Interviewer: The binder covers a patch of helices and loops on dual specificity protein phosphatase 15 from Dorylaimia.

The target: MNQILPGLYVGSLFDALCESKLEKYEITHIVSVHDGARKFSTQRPQLVIKVSDTHNEDMVKLIPVVNDFVHQARCNGGSVLIHCLLGISRSVTLVVAYIMTVTSFGWRHSLNIVRSARHKANPNIGFKKQLQLFENAMLENERTRLKQKFAEQSLLIDDERHCRRLLDSYHRWIQFGDRLCDEQEAIFVQKLADAAEVPV

The starting binder: QSEELFDMLEDMFKDYVKKNKGDDDDDDDDYDYFSEEDMDAFGEFLRHLLEELGEAFSEEMQEVIKKFQDYMDQ

Here is the predicted structure of the unmutated complex.
Amino acid sequence: MNQILPGLYVGSLFDALCESKLEKYEITHIVSVHDGARKFSTQRPQLVIKVSDTHNEDMVKLIPVVNDFVHQARCNGGSVLIHCLLGISRSVTLVVAYIMTVTSFGWRHSLNIVRSARHKANPNIGFKKQLQLFENAMLENERTRLKQKFAEQSLLIDDERHCRRLLDSYHRWIQFGDRLCDEQEAIFVQKLADAAEVPV
Amino acid sequence: QSEELFDMLEDMFKDYVKKNKGDDDDDDDDYDYFSEEDMDAFGEFLRHLLEELGEAFSEEMQEVIKKFQDYMDQ
Repeated sequence: MNQILPGLYVGSLFDALCESKLEKYEITHIVSVHDGARKFSTQRPQLVIKVSDTHNEDMVKLIPVVNDFVHQARCNGGSVLIHCLLGISRSVTLVVAYIMTVTSFGWRHSLNIVRSARHKANPNIGFKKQLQLFENAMLENERTRLKQKFAEQSLLIDDERHCRRLLDSYHRWIQFGDRLCDEQEAIFVQKLADAAEVPV
Repeated sequence: QSEELFDMLEDMFKDYVKKNKGDDDDDDDDYDYFSEEDMDAFGEFLRHLLEELGEAFSEEMQEVIKKFQDYMDQ
């Protein structure tokens, strides 16, 4: 699982099944969002949402419910894992929508913020279209609603700054190419050493 | 460590689904849609694998597989 914000993580079902990971990252709350989502035997509060990874699923209606659950936990000093089966599409969509709500960023920047920490993050095309719709038609209302519901405002200032750093990190990663494996990284480091070689 | 074993189980799941779809599947976009049916099939595959080769797995890996199966059996 990967940290996106203080108190916010995204991951897979296999992350959520691993108690030692949940303890290590001090996860207090779980959002399960996939077609087979069901309660874990844990004592942790859990939001269970049954949705398929298909372009026809309505994700936008889920945003306020997930935002309230996540934000309530974070305001109380807790940490939330949002997961689906593989942590690629369904859970990422809801994490992106939450970032959009608690920051000034639109959906493309918010997705790239998630990708800075979790490179494989890639909502399906239908979910990306829904994030665009949410941005254009609903986001400002959702930002206002969340601010009015929760008195704590210090998270929003910190989240804006934190997400700016993540976005800058993502842009540097894209500029320097893809570091998908240790072998490719080793080749790149060797090329830099060769280019910097100076006879002594 | 149990963290590494859950990561291995996730990789086994991805490999299982790709093998069962990749040979005859022209819908490459469908392998991005991992479903409850894929999880059920994988759970059954693991059950048979433990029955035939259970002693080949460490006790820790058997426990990780069992935790997944218990989740699926709810």

What does that surface offer?

Designer: A hydrophobic stretch of target Leu13, Phe14, Leu17, Leu85 and Leu86, bordered by charged residues including Lys21, Lys24, Arg38 and Lys120. None of these binders has been made or tested; all structures and binding effects are computed.

Interviewer: Does the first candidate, E10R with M39F, compromise binding?

Designer: Yes, heavily, the prediction says. The binder's helix 1 Glu10 hydrogen-bonds to target Ser12 and forms a salt bridge with Lys120, while its helix 2 Met39 touches target Leu85. Arginine could repel Lys120, but with no reliable pose, neither substitution can be singled out.

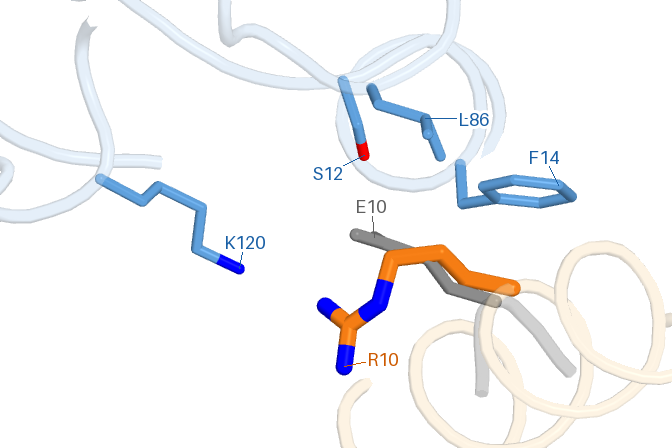
E10R near target Ser12, Phe14, Leu86 and Lys120, with the old side chain gray, the new orange and target residues blue. Dashes in these pictures mark polar contacts in a single prediction; the text goes by what most predictions agree on, which may be fewer bonds.

Interviewer: Should F13Y, E36D and Y71W be avoided?

Designer: Together, yes: predicted binding drops sharply. Binder Phe13 meets target Phe14 and Leu86, Glu36 pairs with target Arg38, and helix 3's Tyr71 lies against target Leu13, Leu17 and Phe40. An added hydroxyl, shorter acid or larger ring might fit poorly, but the placement is uncertain.

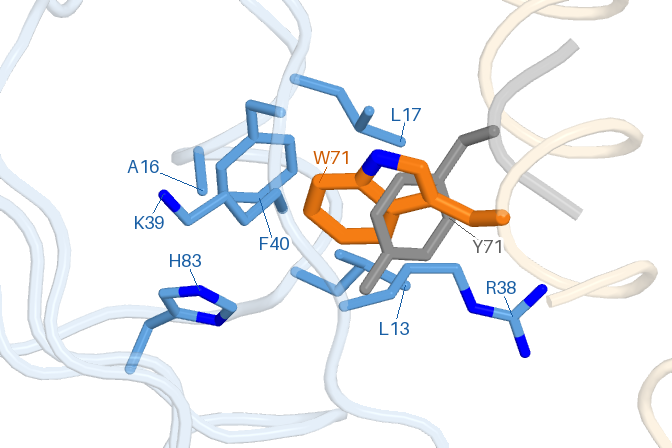
Y71W laid onto the earlier pose, near target Leu13, Leu17, Arg38 and Phe40.

Interviewer: Is D73Y with Q74L an upgrade or a downgrade?

Designer: A large predicted downgrade. At the binder's C-terminus, position 73 only grazes target Arg38 either way. Leu74 trades glutamine's hydrogen bond to the target Lys39 backbone for contact with Phe40. Binder Phe68 also loses target Leu17, which may outweigh Tyr71's new bond to target Gly36.

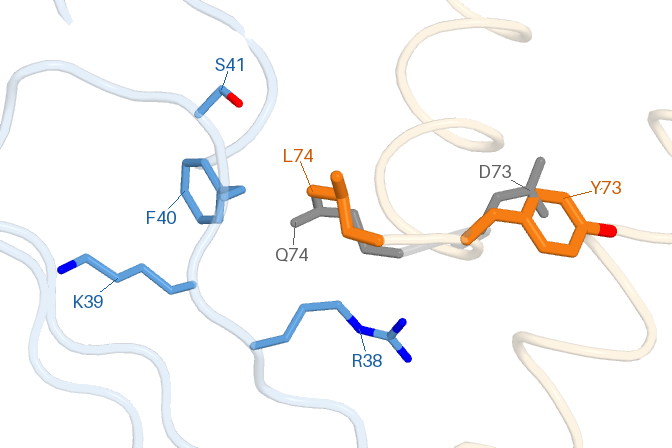
Q74L and D73Y near target Arg38, Lys39 and Phe40.

Interviewer: Which way, if any, would L9V with F68M move binding?

Designer: Far downward in the model, with no dependable pose. Binder Leu9 and helix 3's Phe68 both rest on target Phe14, and Phe68 also reaches Leu17. Shorter valine and flexible methionine may cover that patch less well.

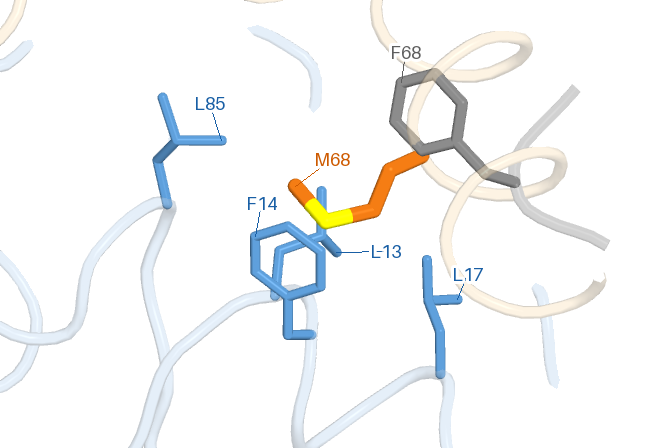
F68M near target Leu13, Phe14, Leu17 and Leu85.

Interviewer: Would D30Q with K67I help or hurt?

Designer: Help, as predicted, so this becomes the working design. In helix 3, Ile67 replaces lysine's hydrogen bond to the target Leu17 backbone with hydrophobic contact to that residue. Loop position 30 has no lasting contact either way, though neighboring Tyr31 gains target Ile88. Either substitution could be responsible.

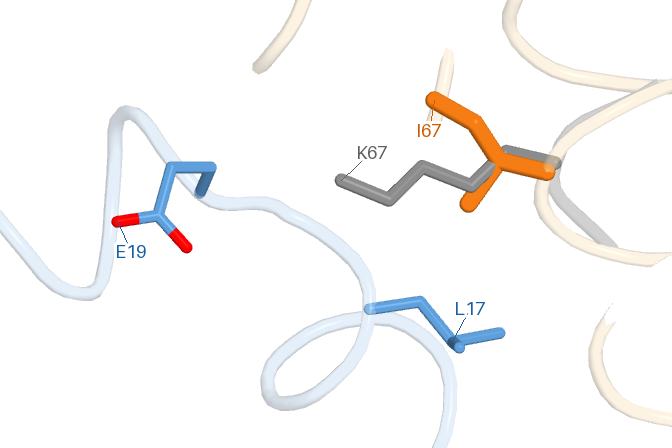
K67I near target Leu17 and Glu19.

Interviewer: Does E10R with F34I compromise binding relative to that design?

Designer: Yes, severely, by prediction, and no pose is trustworthy. The binder's loop Phe34 touches target Leu86, and isoleucine keeps it hydrophobic. I suspect the repeated charge reversal beside target Lys120, though it isn't isolated.

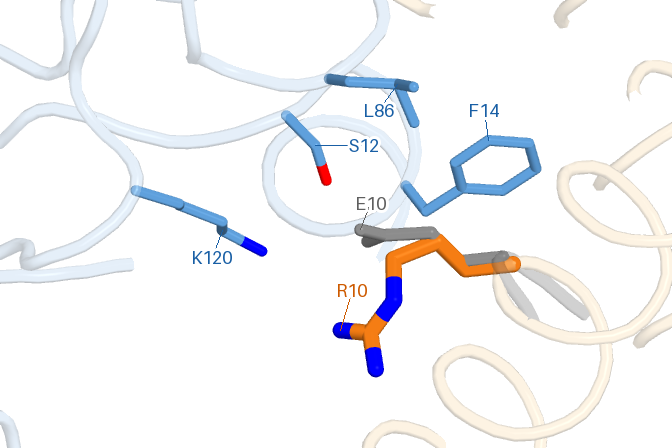
E10R laid onto the earlier pose, near target Ser12, Phe14, Leu86 and Lys120.

Interviewer: Should L9Y with D32H be avoided?

Designer: Yes, computed binding falls steeply. Loop His32 removes an acid near target Asp53 but finds no steady partner. Tyr9 only brushes target Phe14, the binder shifts, and its Ile67 loses target Leu17. Tyrosine may fit poorly in leucine's place.

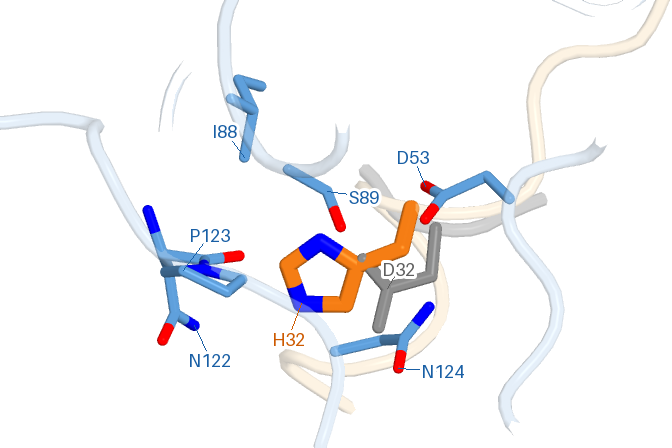
D32H near target Asp53, Ile88, Asn122 and Asn124.

Interviewer: Upgrade or downgrade for E10W, K14I and D29L?

Designer: A major predicted downgrade, without a credible pose. Binder Lys14 touches target Leu86 near Lys120, so isoleucine might ease repulsion, and loop Asp29 has no steady contact. Tryptophan, however, cannot reproduce Glu10's salt bridge, a plausible cost.

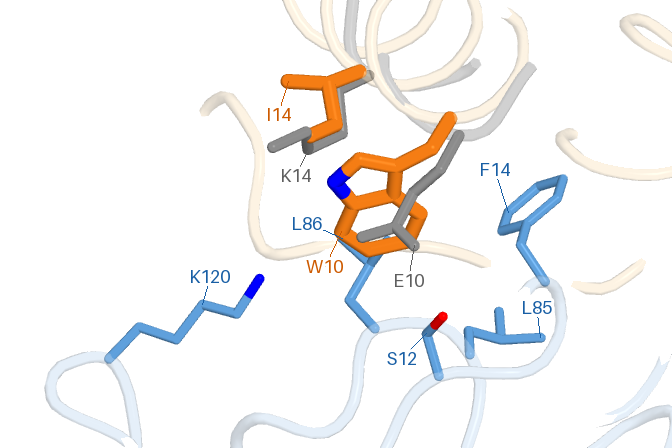
E10W and K14I laid onto the earlier pose, near target Ser12, Phe14, Leu86 and Lys120.

Interviewer: Where would S2P, D32R and F34V move binding?

Designer: Upward in the prediction, and all three enter the working design. Pro2 rests against target Ser20, where serine made a hydrogen bond. Arg32 removes the acid near target Asp53, hydrogen-bonds to Asn122 and touches Asn124, despite nearby Lys128. Val34 keeps target Leu86 and the backbone bond to Arg90 while adding Leu85. Better loop seating may explain the gain, even though binder Tyr71 loses its hydrogen bond to target Arg38.

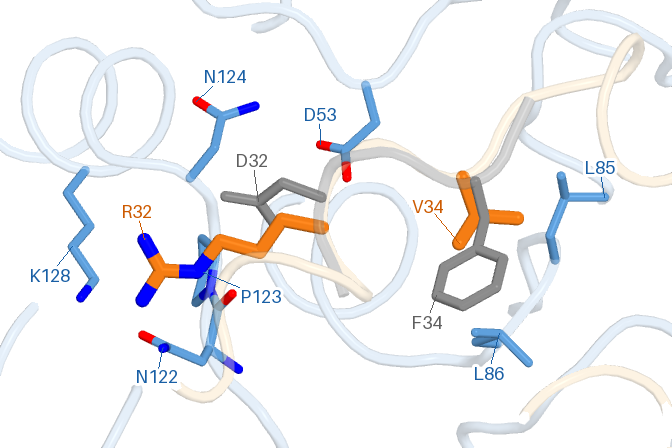
D32R and F34V near target Asp53, Leu85, Leu86, Asn122 and Asn124.

Interviewer: Would E3R with F6P help or hurt?

Designer: Hurt badly, the model suggests, leaving the pose unresolved. Binder Glu3 pairs with target Lys24, and Phe6 covers target Leu17 and Cys18. Arginine reverses the charge, while proline removes the ring and may distort helix 1.

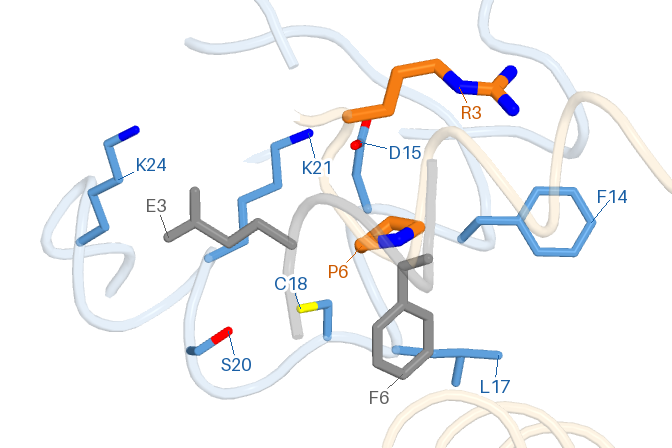
F6P and E3R near target Leu17, Cys18, Lys21 and Lys24.

Interviewer: Does E10Y with I67V compromise binding?

Designer: Yes, greatly, as modelled, with no convincing placement. Binder Ile67 now only skims target Leu17, so trimming it seems minor. Losing Glu10's charge beside target Lys120 is the likelier cause.

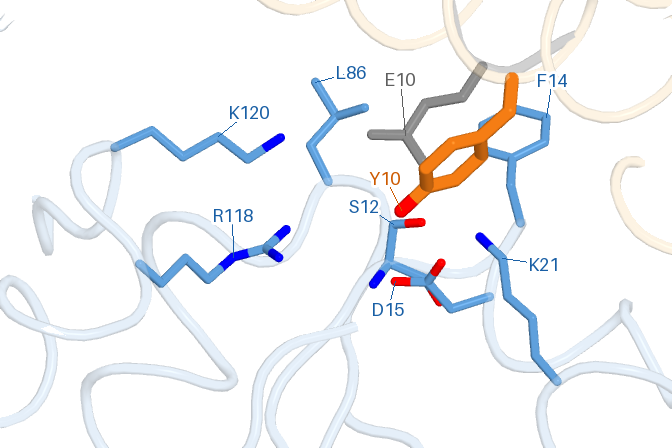
E10Y laid onto the earlier pose, near target Ser12, Phe14, Leu86 and Lys120.

Interviewer: Should D40Q with L53K be avoided?

Designer: No, it boosts predicted binding and becomes the working design. Neither helix 2 position has a steady contact beforehand; afterward, Gln40 just grazes target Arg38 and Lys53 still has none. Binder Arg32 gains a bond to the target Pro123 backbone, while Glu3 loses one to Ser20. These contacts don't clearly explain the improvement.

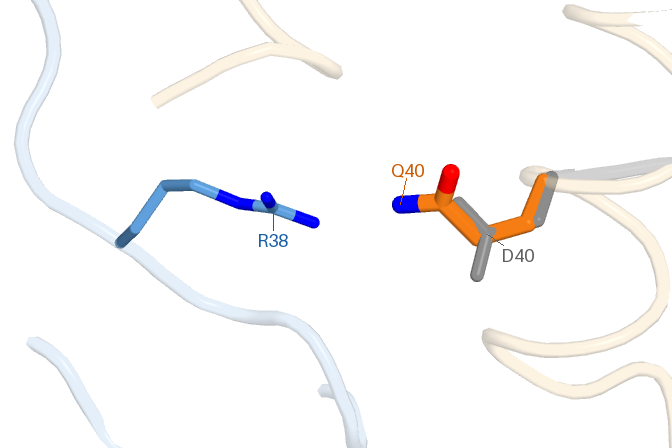
D40Q near target Arg38.

Interviewer: Is E10K with Y71E an upgrade or a downgrade?

Designer: A steep computed downgrade, with the pose in doubt. Binder Lys10 would face target Lys120, and Glu71 would put a charge where tyrosine covers target Leu13, Leu17 and Phe40. Both could contribute.

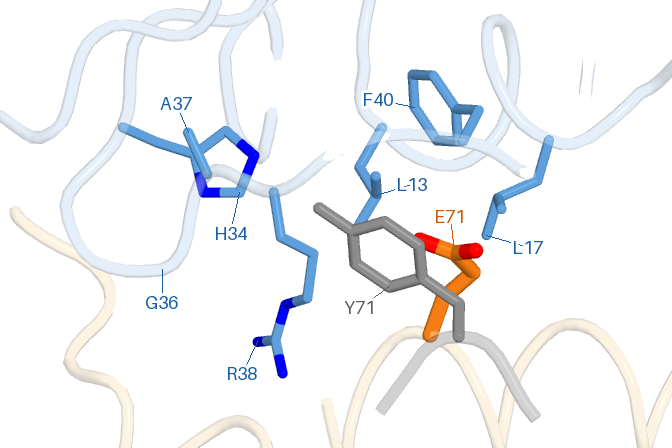
Y71E laid onto the earlier pose, near target Leu13, Leu17, Arg38 and Phe40.

Interviewer: In what direction would L9F, E36P and Y71E move binding?

Designer: Sharply downward, by prediction, again without a reliable pose. Besides removing the binder's Tyr71 ring, this adds bulk against target Phe14 and removes Glu36's salt bridge to target Arg38. The effects can't be separated.

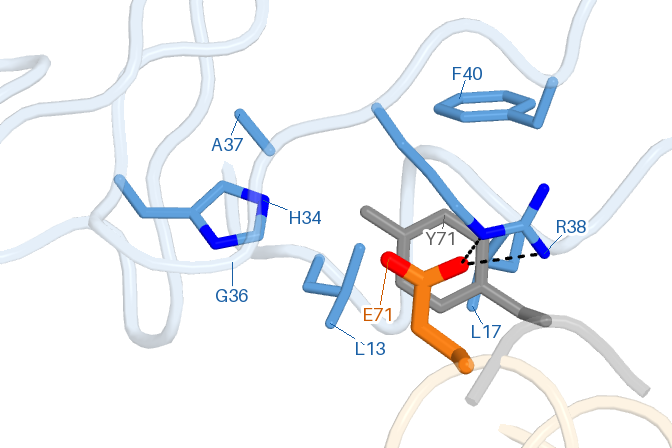
Y71E near target Leu13, Leu17, Arg38 and Phe40.

Interviewer: Would F6W with I67K help or hurt?

Designer: Neither, really; predicted binding is about level, so the working design stays. Trp6 keeps target Leu17 and Cys18 and adds Phe14. Lys67 gives up a faint touch on Leu17, and binder Arg32 loses target Asn122 and Pro123. Gains and losses may cancel.

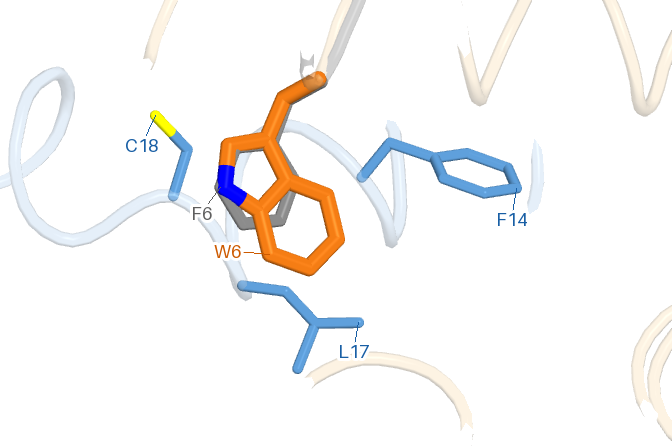
F6W near target Phe14, Leu17 and Cys18.

Interviewer: Does F6W with M39L compromise binding?

Designer: No, it roughly matches the working design in the model and isn't carried forward. Trp6 again adds target Phe14, but Leu39 keeps only Leu13, where methionine also reaches Phe14 and Leu85. The binder's loop loses contacts too, possibly offsetting the larger ring.

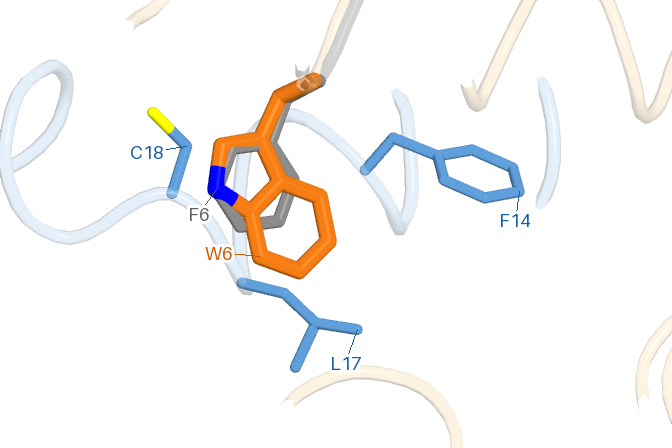
F6W beside target Phe14, Leu17 and Cys18.

Interviewer: Which design comes out best?

Designer: The one carrying S2P, D30Q, D32R, F34V, D40Q, L53K and K67I. Its predicted binding is far better than the start's, and its interface is confidently modelled.

Its sequence: QPEELFDMLEDMFKDYVKKNKGDDDDDDDQYRYVSEEDMQAFGEFLRHLLEEKGEAFSEEMQEVIKIFQDYMDQ

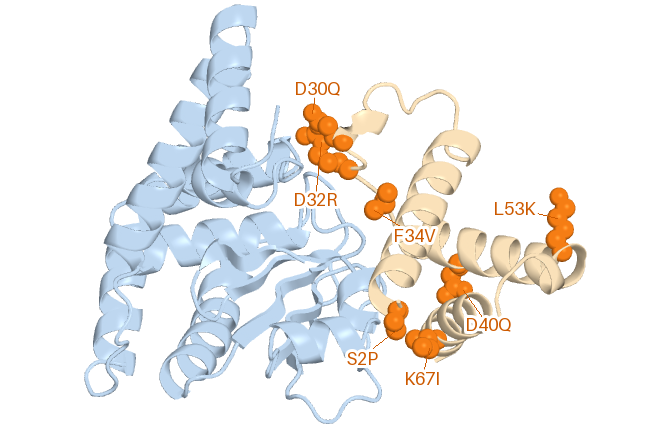
The final complex, target pale blue and binder pale orange, with side chains that differ from the start as orange spheres.

Interviewer: What does this target want from a binder?

Designer: The predictions favor hydrophobic cover for target Leu13, Phe14, Leu17, Leu85 and Leu86, supplied by binder Phe6, Leu9, Phe13, Val34, Met39, Phe68 and Tyr71. Tryptophan appears tolerated at position 6. Around that core, they favor binder acids at 3, 7, 10 and 36, facing target Lys24, Lys21, Lys120 and Arg38 respectively, and a loop whose Arg32 reaches target Asn122 through Asn124.

They argue against replacing binder Glu10, Leu9 or Tyr71, reversing the charge at 3, or putting proline at 6. Each of those substitutions comes with others, so the individual warnings remain inferences.